Side-chain changes in a nanobody directed at the enamine deaminase RidA

The target was the bacterial enamine deaminase RidA: MKRSTVNPWPNPIFHDAGILVEDAKRLLFLNGQCAVSPQGESLYPGDMRAQMMGALDNLETVLEHANMSFANVVWMNTYVTDMAIFNEQVAAPMAERLADFDTRPPGVLSCVTVLARPELMIELQMIAAD

The starting nanobody, numbered sequentially along its chain, was: DVQLVESGGGLVNPGGSLRLSCAASGRTYDARRMGWFRQAPGKEREFVVAIRWYTGTPDAVSLEGRFTISRDNAKNTVYLQINSLRPEDTAVYYCASGLFLLGGKSVIGGKRDYWGQGTLVTVSS

Co-folded model of the target and the binder:
């Protein structure tokens, strides 16, 4: 697979403007993940940063079952219930965890009224390729 | 600084069981994974098992099914349960925390990896 970043503008802070994928052999479409335990319990109520880390744990579990990692991620959508909390407490730590894999996946960041459960504050969705 | 302190090692009979503990101190963790490694005399250190810290999900890959991992988030502690002990399990067991991939491979060359000093497990024959 050939992967290249597409950045027509000079300021890609958290997300590349695009990722071009050529000659991919596999595509993995990941379901949106929240901080939910293997037993189905919502984790870390009131703590969007810890919920972000738990959602990433769940995404990484799915990636690894497919023999992939965050290095293979080419798309990520982010849905939050409070944009101010996200910007102040979550954006930088999230970028830091993904930066260990040299990835700034393009995608959408949106504020939503509520996620599937009222205690959930952030949901992440990815697409990966190799 | 983060400190990892292993405990629970000792001399055990073959076929027995042992539970090792690893207590983390210093600060609340941004450790993505915690895990156990071991080093037998004259051998390279090898991965045993790991757990994702925030969800408490054990990694699918482990050295053998006789090794299981769990965590107590409130105590910043992970546990290694070793069942059906064999003489070849004799080793120093190390707790580690850091940014490692499935099977204990480091992402960033150990830059954010923290290691305990180890606890000795001796299985008599």
């Amino acid at each position: 697979m050939k992967r290249s970043t597409v950045n027509p503008w000079p300021n890609p802070i958290f997300h590349d403007a695009g990722i071009l994928v050529e000659d991919a052999k596999r595509l993995l479409f990941l379901n949106g993940q929240c901080a939910v335990s293997p037993q189905g319990e919502s984790l870390y109520p009131g703590d969007m940063r810890a919920q972000m880390m738990g959602a990433l744990d769940n995404l990484e579990t799915v990636l690894e079952h497919a023999n992939m990692s965050f290095a293979n991620v080419v798309w990520m959508n982010t849905y939050v219930t409070d944009m101010a909390i996200f910007n102040e407490q979550v954006a930088a730590p999230m970028a830091e965890r993904l930066a260990d894999f040299d990835t700034r996946p393009p995608g959408v960041l949106s504020c939503v009224t509520v996620l599937a459960r009222p205690e959930l504050m952030i949901e992440l969705q990815m697409i990966a390729a190799d | 600084d983060v400190q990892l302190v292993e405990s629970g090692g000792g001399l055990v009979n073959p076929g027995g069981s042992l539970r090792l503990s690893c207590a983390a101190s210093g600060r609340t963790y941004d450790a993505r994974r915690m895990g156990w490694f071991r080093q037998a005399p004259g051998k390279e250190r090898e991965f045993v098992v790991a757990i994702r810290w925030y969800t408490g999900t054990p990694d699918a890959v482990s050295l053998e099914g006789r090794f299981t991992i769990s965590r107590d988030n409130a105590k910043n502690t992970v546990y290694l349960q070793i069942n059906s002990l064999r003489p070849e399990d004799t080793a120093v067991y190390y707790c580690a925390s850091g940014l490692f991939l499935l099977g204990g491979k480091s992402v960033i060359g150990g830059k954010r990896d923290y290691w305990g000093q180890g606890t000795l497990v001796t299985v008599s024959s």

All structures and effects on binding described here were computed, and none was measured.

The first variant made L99F and L101V in the nanobody's CDR3, where the leucines had rested on target D100 and F101, respectively. Predicted binding was essentially unchanged, and the starting design remained the current lead. Neither new side chain held a steady contact, while CDR2 picked up target L43 and P38, so the leucine contacts were either dispensable or compensated.

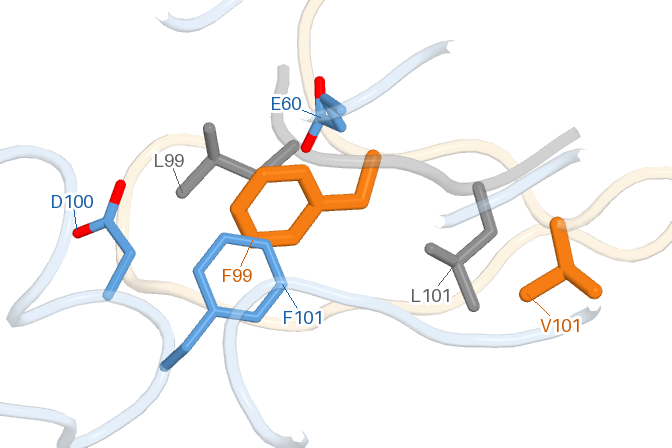
L99F and L101V near target E60, D100 and F101, with the old binder laid onto the new pose (old side chains gray, new ones orange, target residues blue). Only one of the repeated predictions is pictured each time, with dashes for its possible hydrogen bonds; some don't hold up in repeat predictions, and the text doesn't count them.

R52E and Y54F were combined in CDR2. R52 had lain against target D57, E60 and T61, forming salt bridges to E60 and E64 and a hydrogen bond to T61. Y54 had packed against target Y44, A50 and M53, with backbone hydrogen bonds to Y44 and D57. The result was a large predicted loss, with no reliable placement of the nanobody. A glutamate facing acidic residues was probably repelled, although the missing tyrosine hydroxyl may also have mattered.

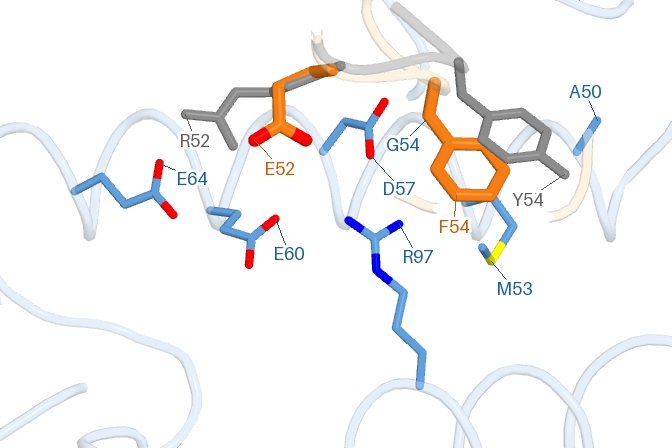
R52E and Y54F laid onto the earlier design's pose, near target M53, D57, E60 and E64.

Y54R replaced the same ring, and T55V altered its neighbor, which had touched target G54 and made a backbone hydrogen bond to D57. This variant underperformed badly in silico and had no dependable binding mode. Arginine may have suited the largely nonpolar patch poorly, or valine may have lacked a useful hydroxyl.

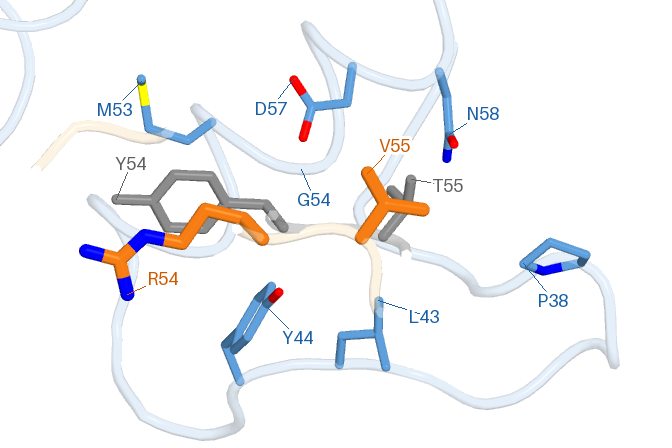
Y54R and T55V beside target Y44, M53, G54 and D57.

R33K in CDR1 and L102I in CDR3 both concerned target E64, to which R33 had formed a salt bridge and against which L102 had packed. The pair gave a predicted gain and was carried into the current lead. Both interactions survived, while binder T57 reached target P38 and binder V107 left target F101. These conservative changes may have refined the fit, but neither could be credited alone.

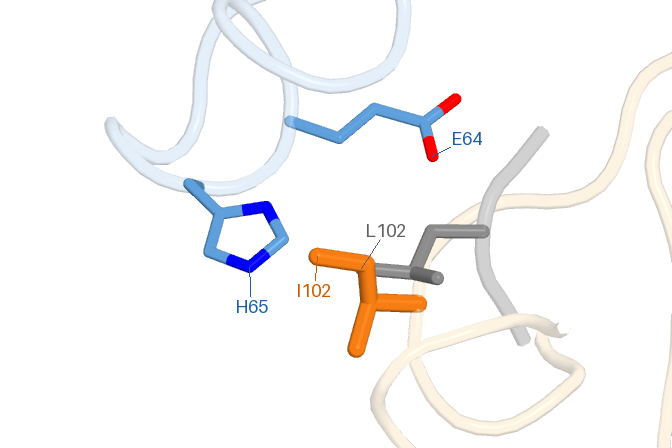
L102I next to target E64 and H65.

R32F and R112N followed. In the current lead, R32 of CDR1 had touched target M53 and R97 and paired with D100, while R112 of CDR3 had formed salt bridges to target E96 and D100. The changes were expected to hurt severely. No convincing complex emerged, plausibly because this acidic stretch of helix had lost its positive partners.

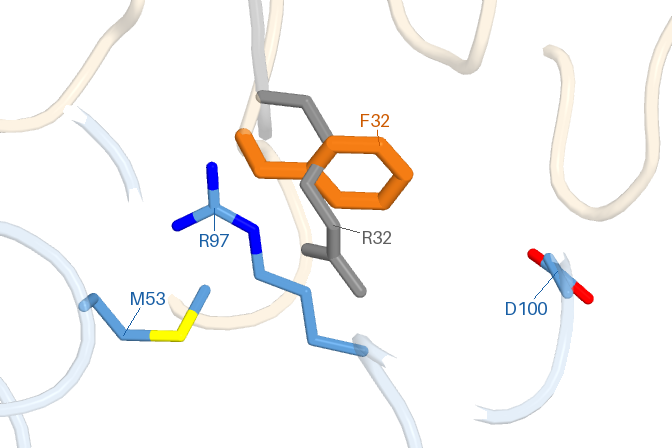
R32F among target M53, R97 and D100.

Another variant carried K33R, R52Y and T57E, at positions that had bridged to target E64, engaged the helix from D57 to E64, and touched P38, respectively. It was a much poorer predicted binder. R33 kept the bridge, and Y52 retained the packing and hydrogen-bonded to E64, but could form no salt bridges. Binder E57 lay against target P38 and T61. Removing a positive charge and adding a negative one beside an acidic helix was the likely cost.

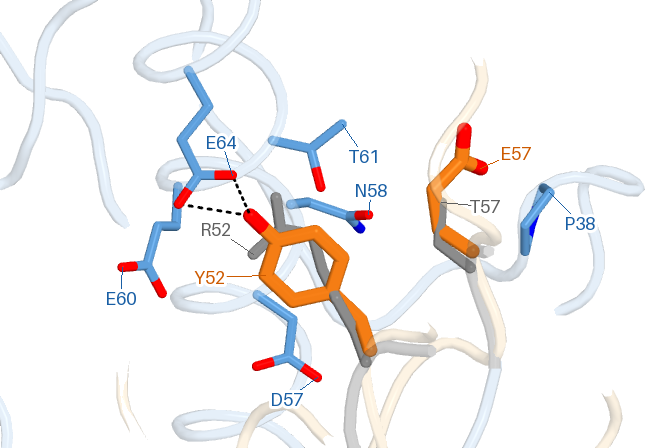
R52Y and T57E with target P38, D57, E60, T61 and E64.

Y54N was paired with L99M, exchanging the ring on target Y44, A50 and M53 and a leucine then touching target D100 and F101. A large predicted loss followed, and the nanobody could not be placed with confidence. Since position 99 had earlier accepted phenylalanine, the loss of aromatic packing was the likelier cause.

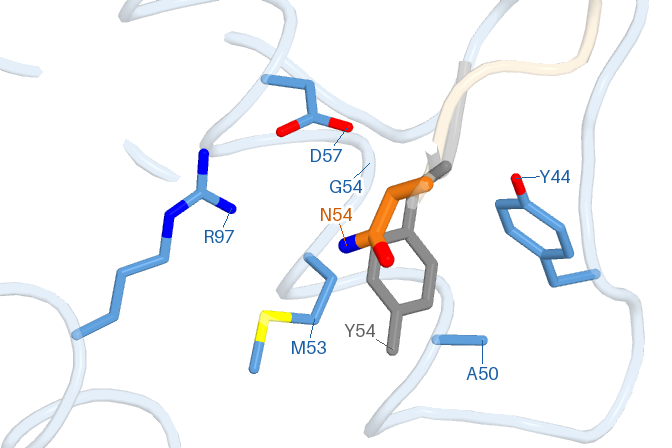
Y54N facing target Y44, A50, M53 and D57.

Y54L came with G56P and I102L. Beside the tyrosine, G56 had only grazed target P38, while I102 had packed on target E64. The variant underperformed the current lead in silico. The nanobody shifted, with L54 keeping only the backbone hydrogen bond to target D57, P56 making no lasting contact, and L102 touching target E64 and H65. Binder W53 moved onto target Y44, and R32 left target M53 and R97. Leucine apparently could not replace the ring, though proline may also have reshaped the loop.

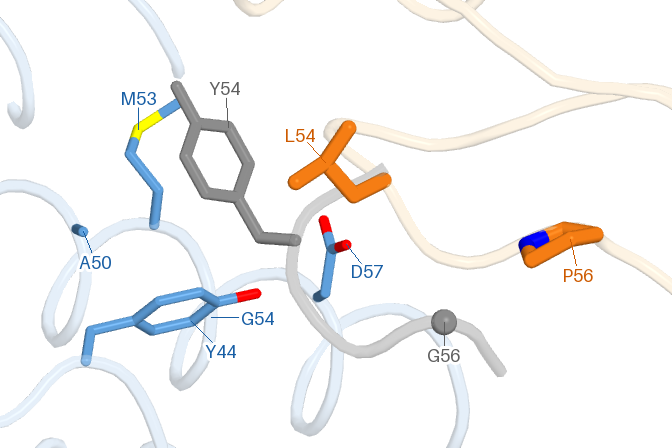
Y54L and G56P near target Y44, A50, M53 and D57.

R52K and L99F changed the arginine bridging target E60 and E64 and the leucine on target D100 and F101. Together they were expected to hurt binding. K52 preserved the packing and the bonds to T61 and E64 but lost the bridge to E60, which binder K33 took up, and F99 had no stable contact. Arginine's broad guanidinium group probably spanned the glutamates better than lysine's amine.

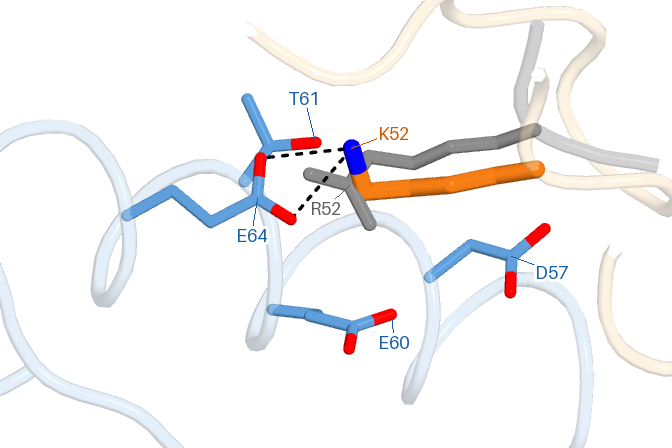
R52K against target D57, E60, T61 and E64.

A31L, T55S and F100G involved all three CDRs. A31 and F100 had only brushed target M53 and E64, respectively, whereas T55 had packed against target L43, G54 and D57. This was a better predicted binder and became the current lead. S55 kept its packing and backbone hydrogen bond with D57, L31 remained marginal, G100 made no steady contact, and binder N73 gained a hydrogen bond to target Y44. Smaller side chains may have let the loops settle, but the changes were not tested separately.

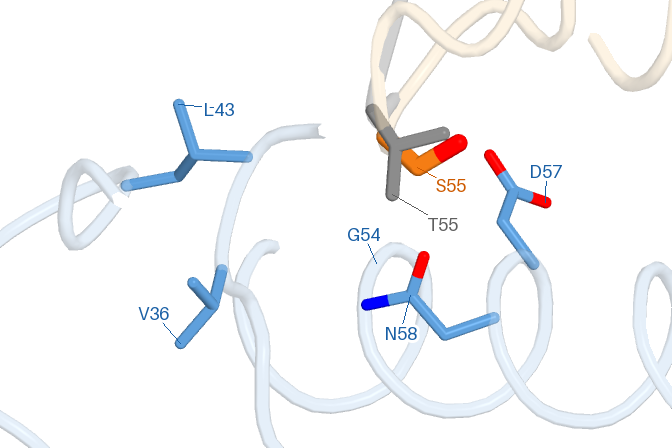
T55S near target L43, G54, D57 and N58.

R32S and T57I were then applied. R32 had packed on target R97 and paired with D100, while T57 had skimmed target P38, N58 and T61. The predicted loss was large. S32 scarcely reached R97, I57 packed on P38, and binder R52 and L99 lost packing against the target. The arginine's reach and salt bridge probably outweighed any repulsion from R97, though T57I may have contributed.

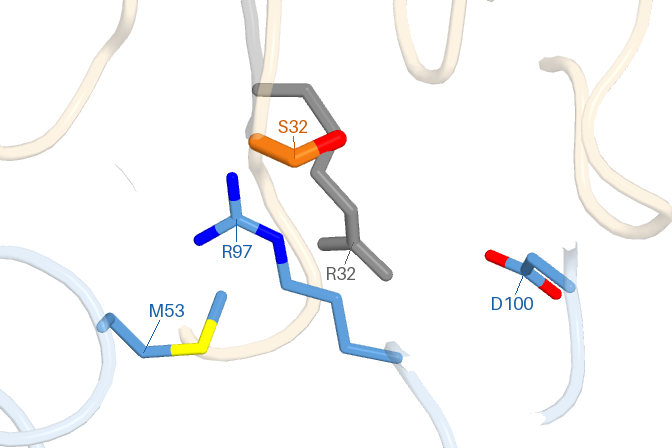
R32S opposite target M53, R97 and D100.

R52S shortened the residue spanning target D57 to E64, and I102L altered one by then only lightly touching E64. The variant fell far behind in silico, with no credible complex. Leucine at 102 had been tolerated in the starting design, which pointed to the loss of arginine's charge and length.

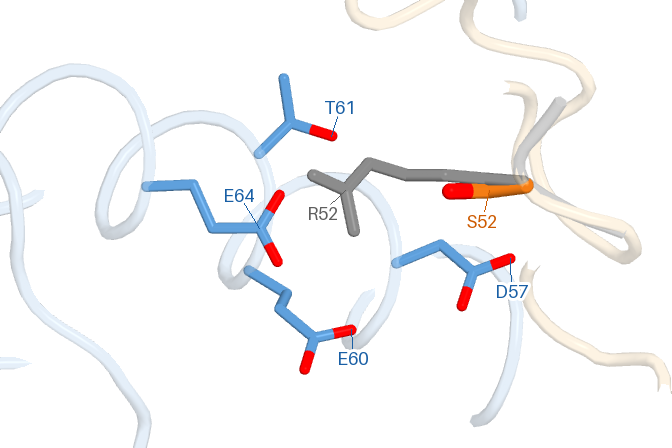
R52S across from target D57, E60, T61 and E64.

L31D and S55I replaced a leucine at the fringe of target M53 and the serine bonded to target D57. They were expected to hurt greatly, and the nanobody's position became uncertain. As with valine earlier, a nonpolar residue at 55 may have been unsuitable beside D57, although the added aspartate could also have been responsible.

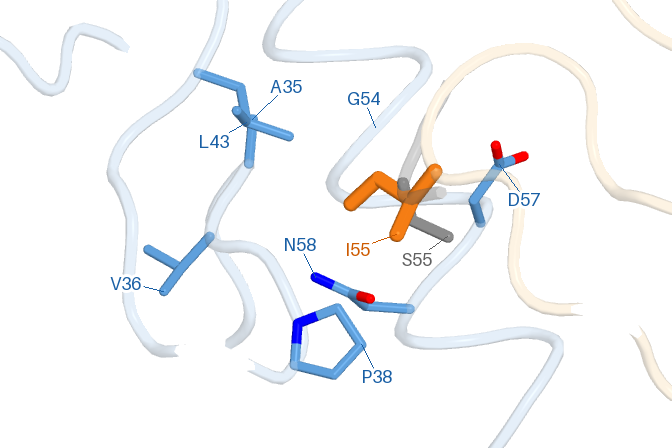
S55I among target P38, L43, G54, D57 and N58.

L31T, R32G and G56L were introduced together. L31 and G56 had made glancing contact with target M53 and P38, respectively, and R32 had engaged target R97 and D100. A far poorer predicted binder resulted, without a well-defined pose. Loss of the arginine was again a plausible cause, as was crowding where glycine had been.

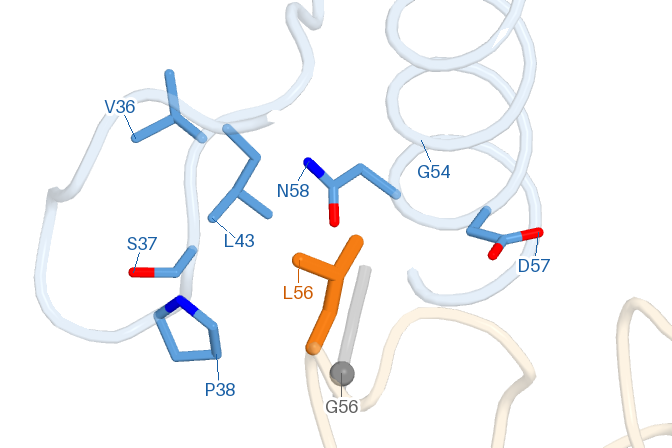
G56L near target V36, P38, L43 and D57.

K33R and R52S changed the basic residues paired with target E64, of which R52 had also bridged to E60. The outcome was a large predicted loss and no trustworthy binding mode. Arginine at 33 had served in the starting design, so serine at 52 was once more the probable reason.

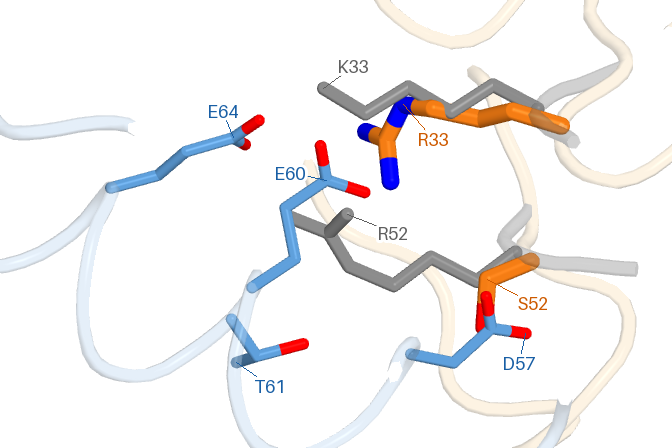
K33R and R52S laid onto the earlier design's pose, with target D57, E60, T61 and E64.

Y29D and L31T altered CDR1, where Y29 had leaned on target R49 and L31 had grazed target M53. The variant underperformed in silico. D29 made a backbone hydrogen bond to R49 but no salt bridge, T31 had no steady contact, and binder R52 lost its packing on target E60. The new bond apparently did not repay the lost packing.

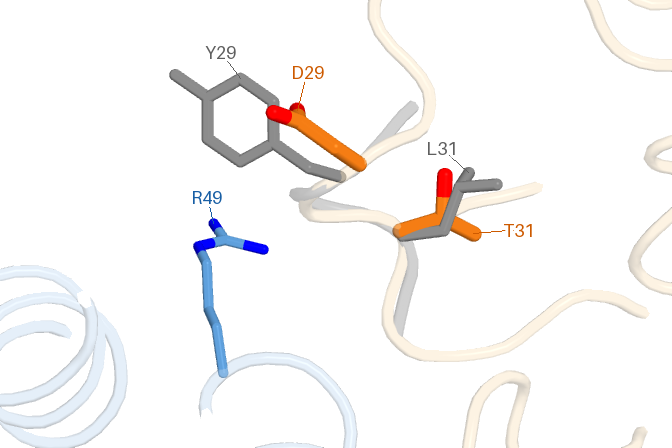
Y29D and L31T near target R49.

L99I and D113V both lay in CDR3, where L99 had packed on target D100 and D113 had made no lasting contact. They yielded a predicted gain and were retained. Neither new residue steadily touched the target, but binder K111 now packed on target D100 and formed a salt bridge to D102, while the N73 hydrogen bond disappeared. The effect was probably indirect, through loop shape or the removal of a negative charge.

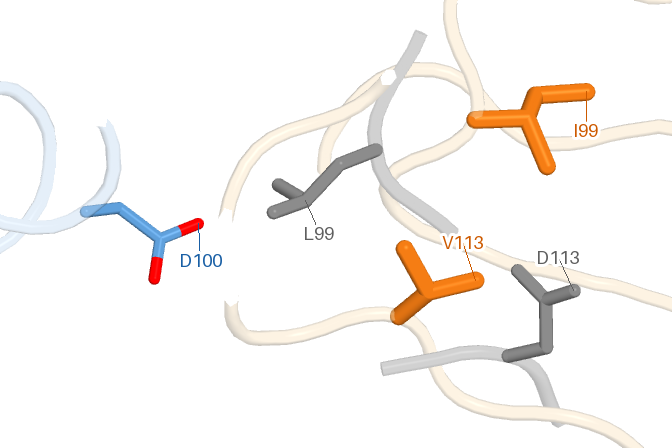
L99I and D113V near target D100.

The best design overall combined A31L, R33K, T55S, L99I, F100G, L102I and D113V. It was a far better predicted binder than the start, with a confidently modelled interface. Its sequence was: DVQLVESGGGLVNPGGSLRLSCAASGRTYDLRKMGWFRQAPGKEREFVVAIRWYSGTPDAVSLEGRFTISRDNAKNTVYLQINSLRPEDTAVYYCASGIGLIGGKSVIGGKRVYWGQGTLVTVSS

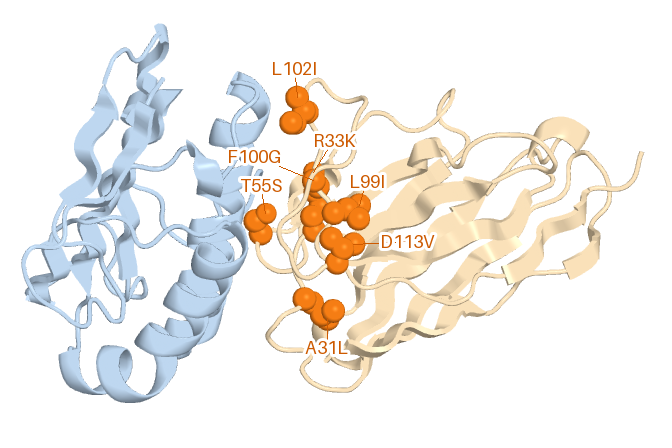
The final complex, with the target pale blue, the binder pale orange and the side chains differing from the start as orange spheres.

Overall, the predictions favored positive side chains facing the target's acidic helices. Binder R52 spanned target E60 and E64, with K33 also on E64. Binder R27, R32, K111 and R112 served the stretch containing target E96, D100 and D102. They also favored tyrosine at binder position 54 against target Y44, A50 and M53, a small hydroxyl-bearing residue at 55 beside target D57, and probably Y29 against target R49.

Every variant replacing binder R32, R52 or Y54 was a poorer predicted binder, although each carried other changes too. The predictions likewise disfavored added acidic residues in CDR1 and CDR2, nonpolar side chains at 55, and proline or leucine in place of G56. The predicted gains came from conservative or peripheral changes that left the central charged and aromatic contacts intact.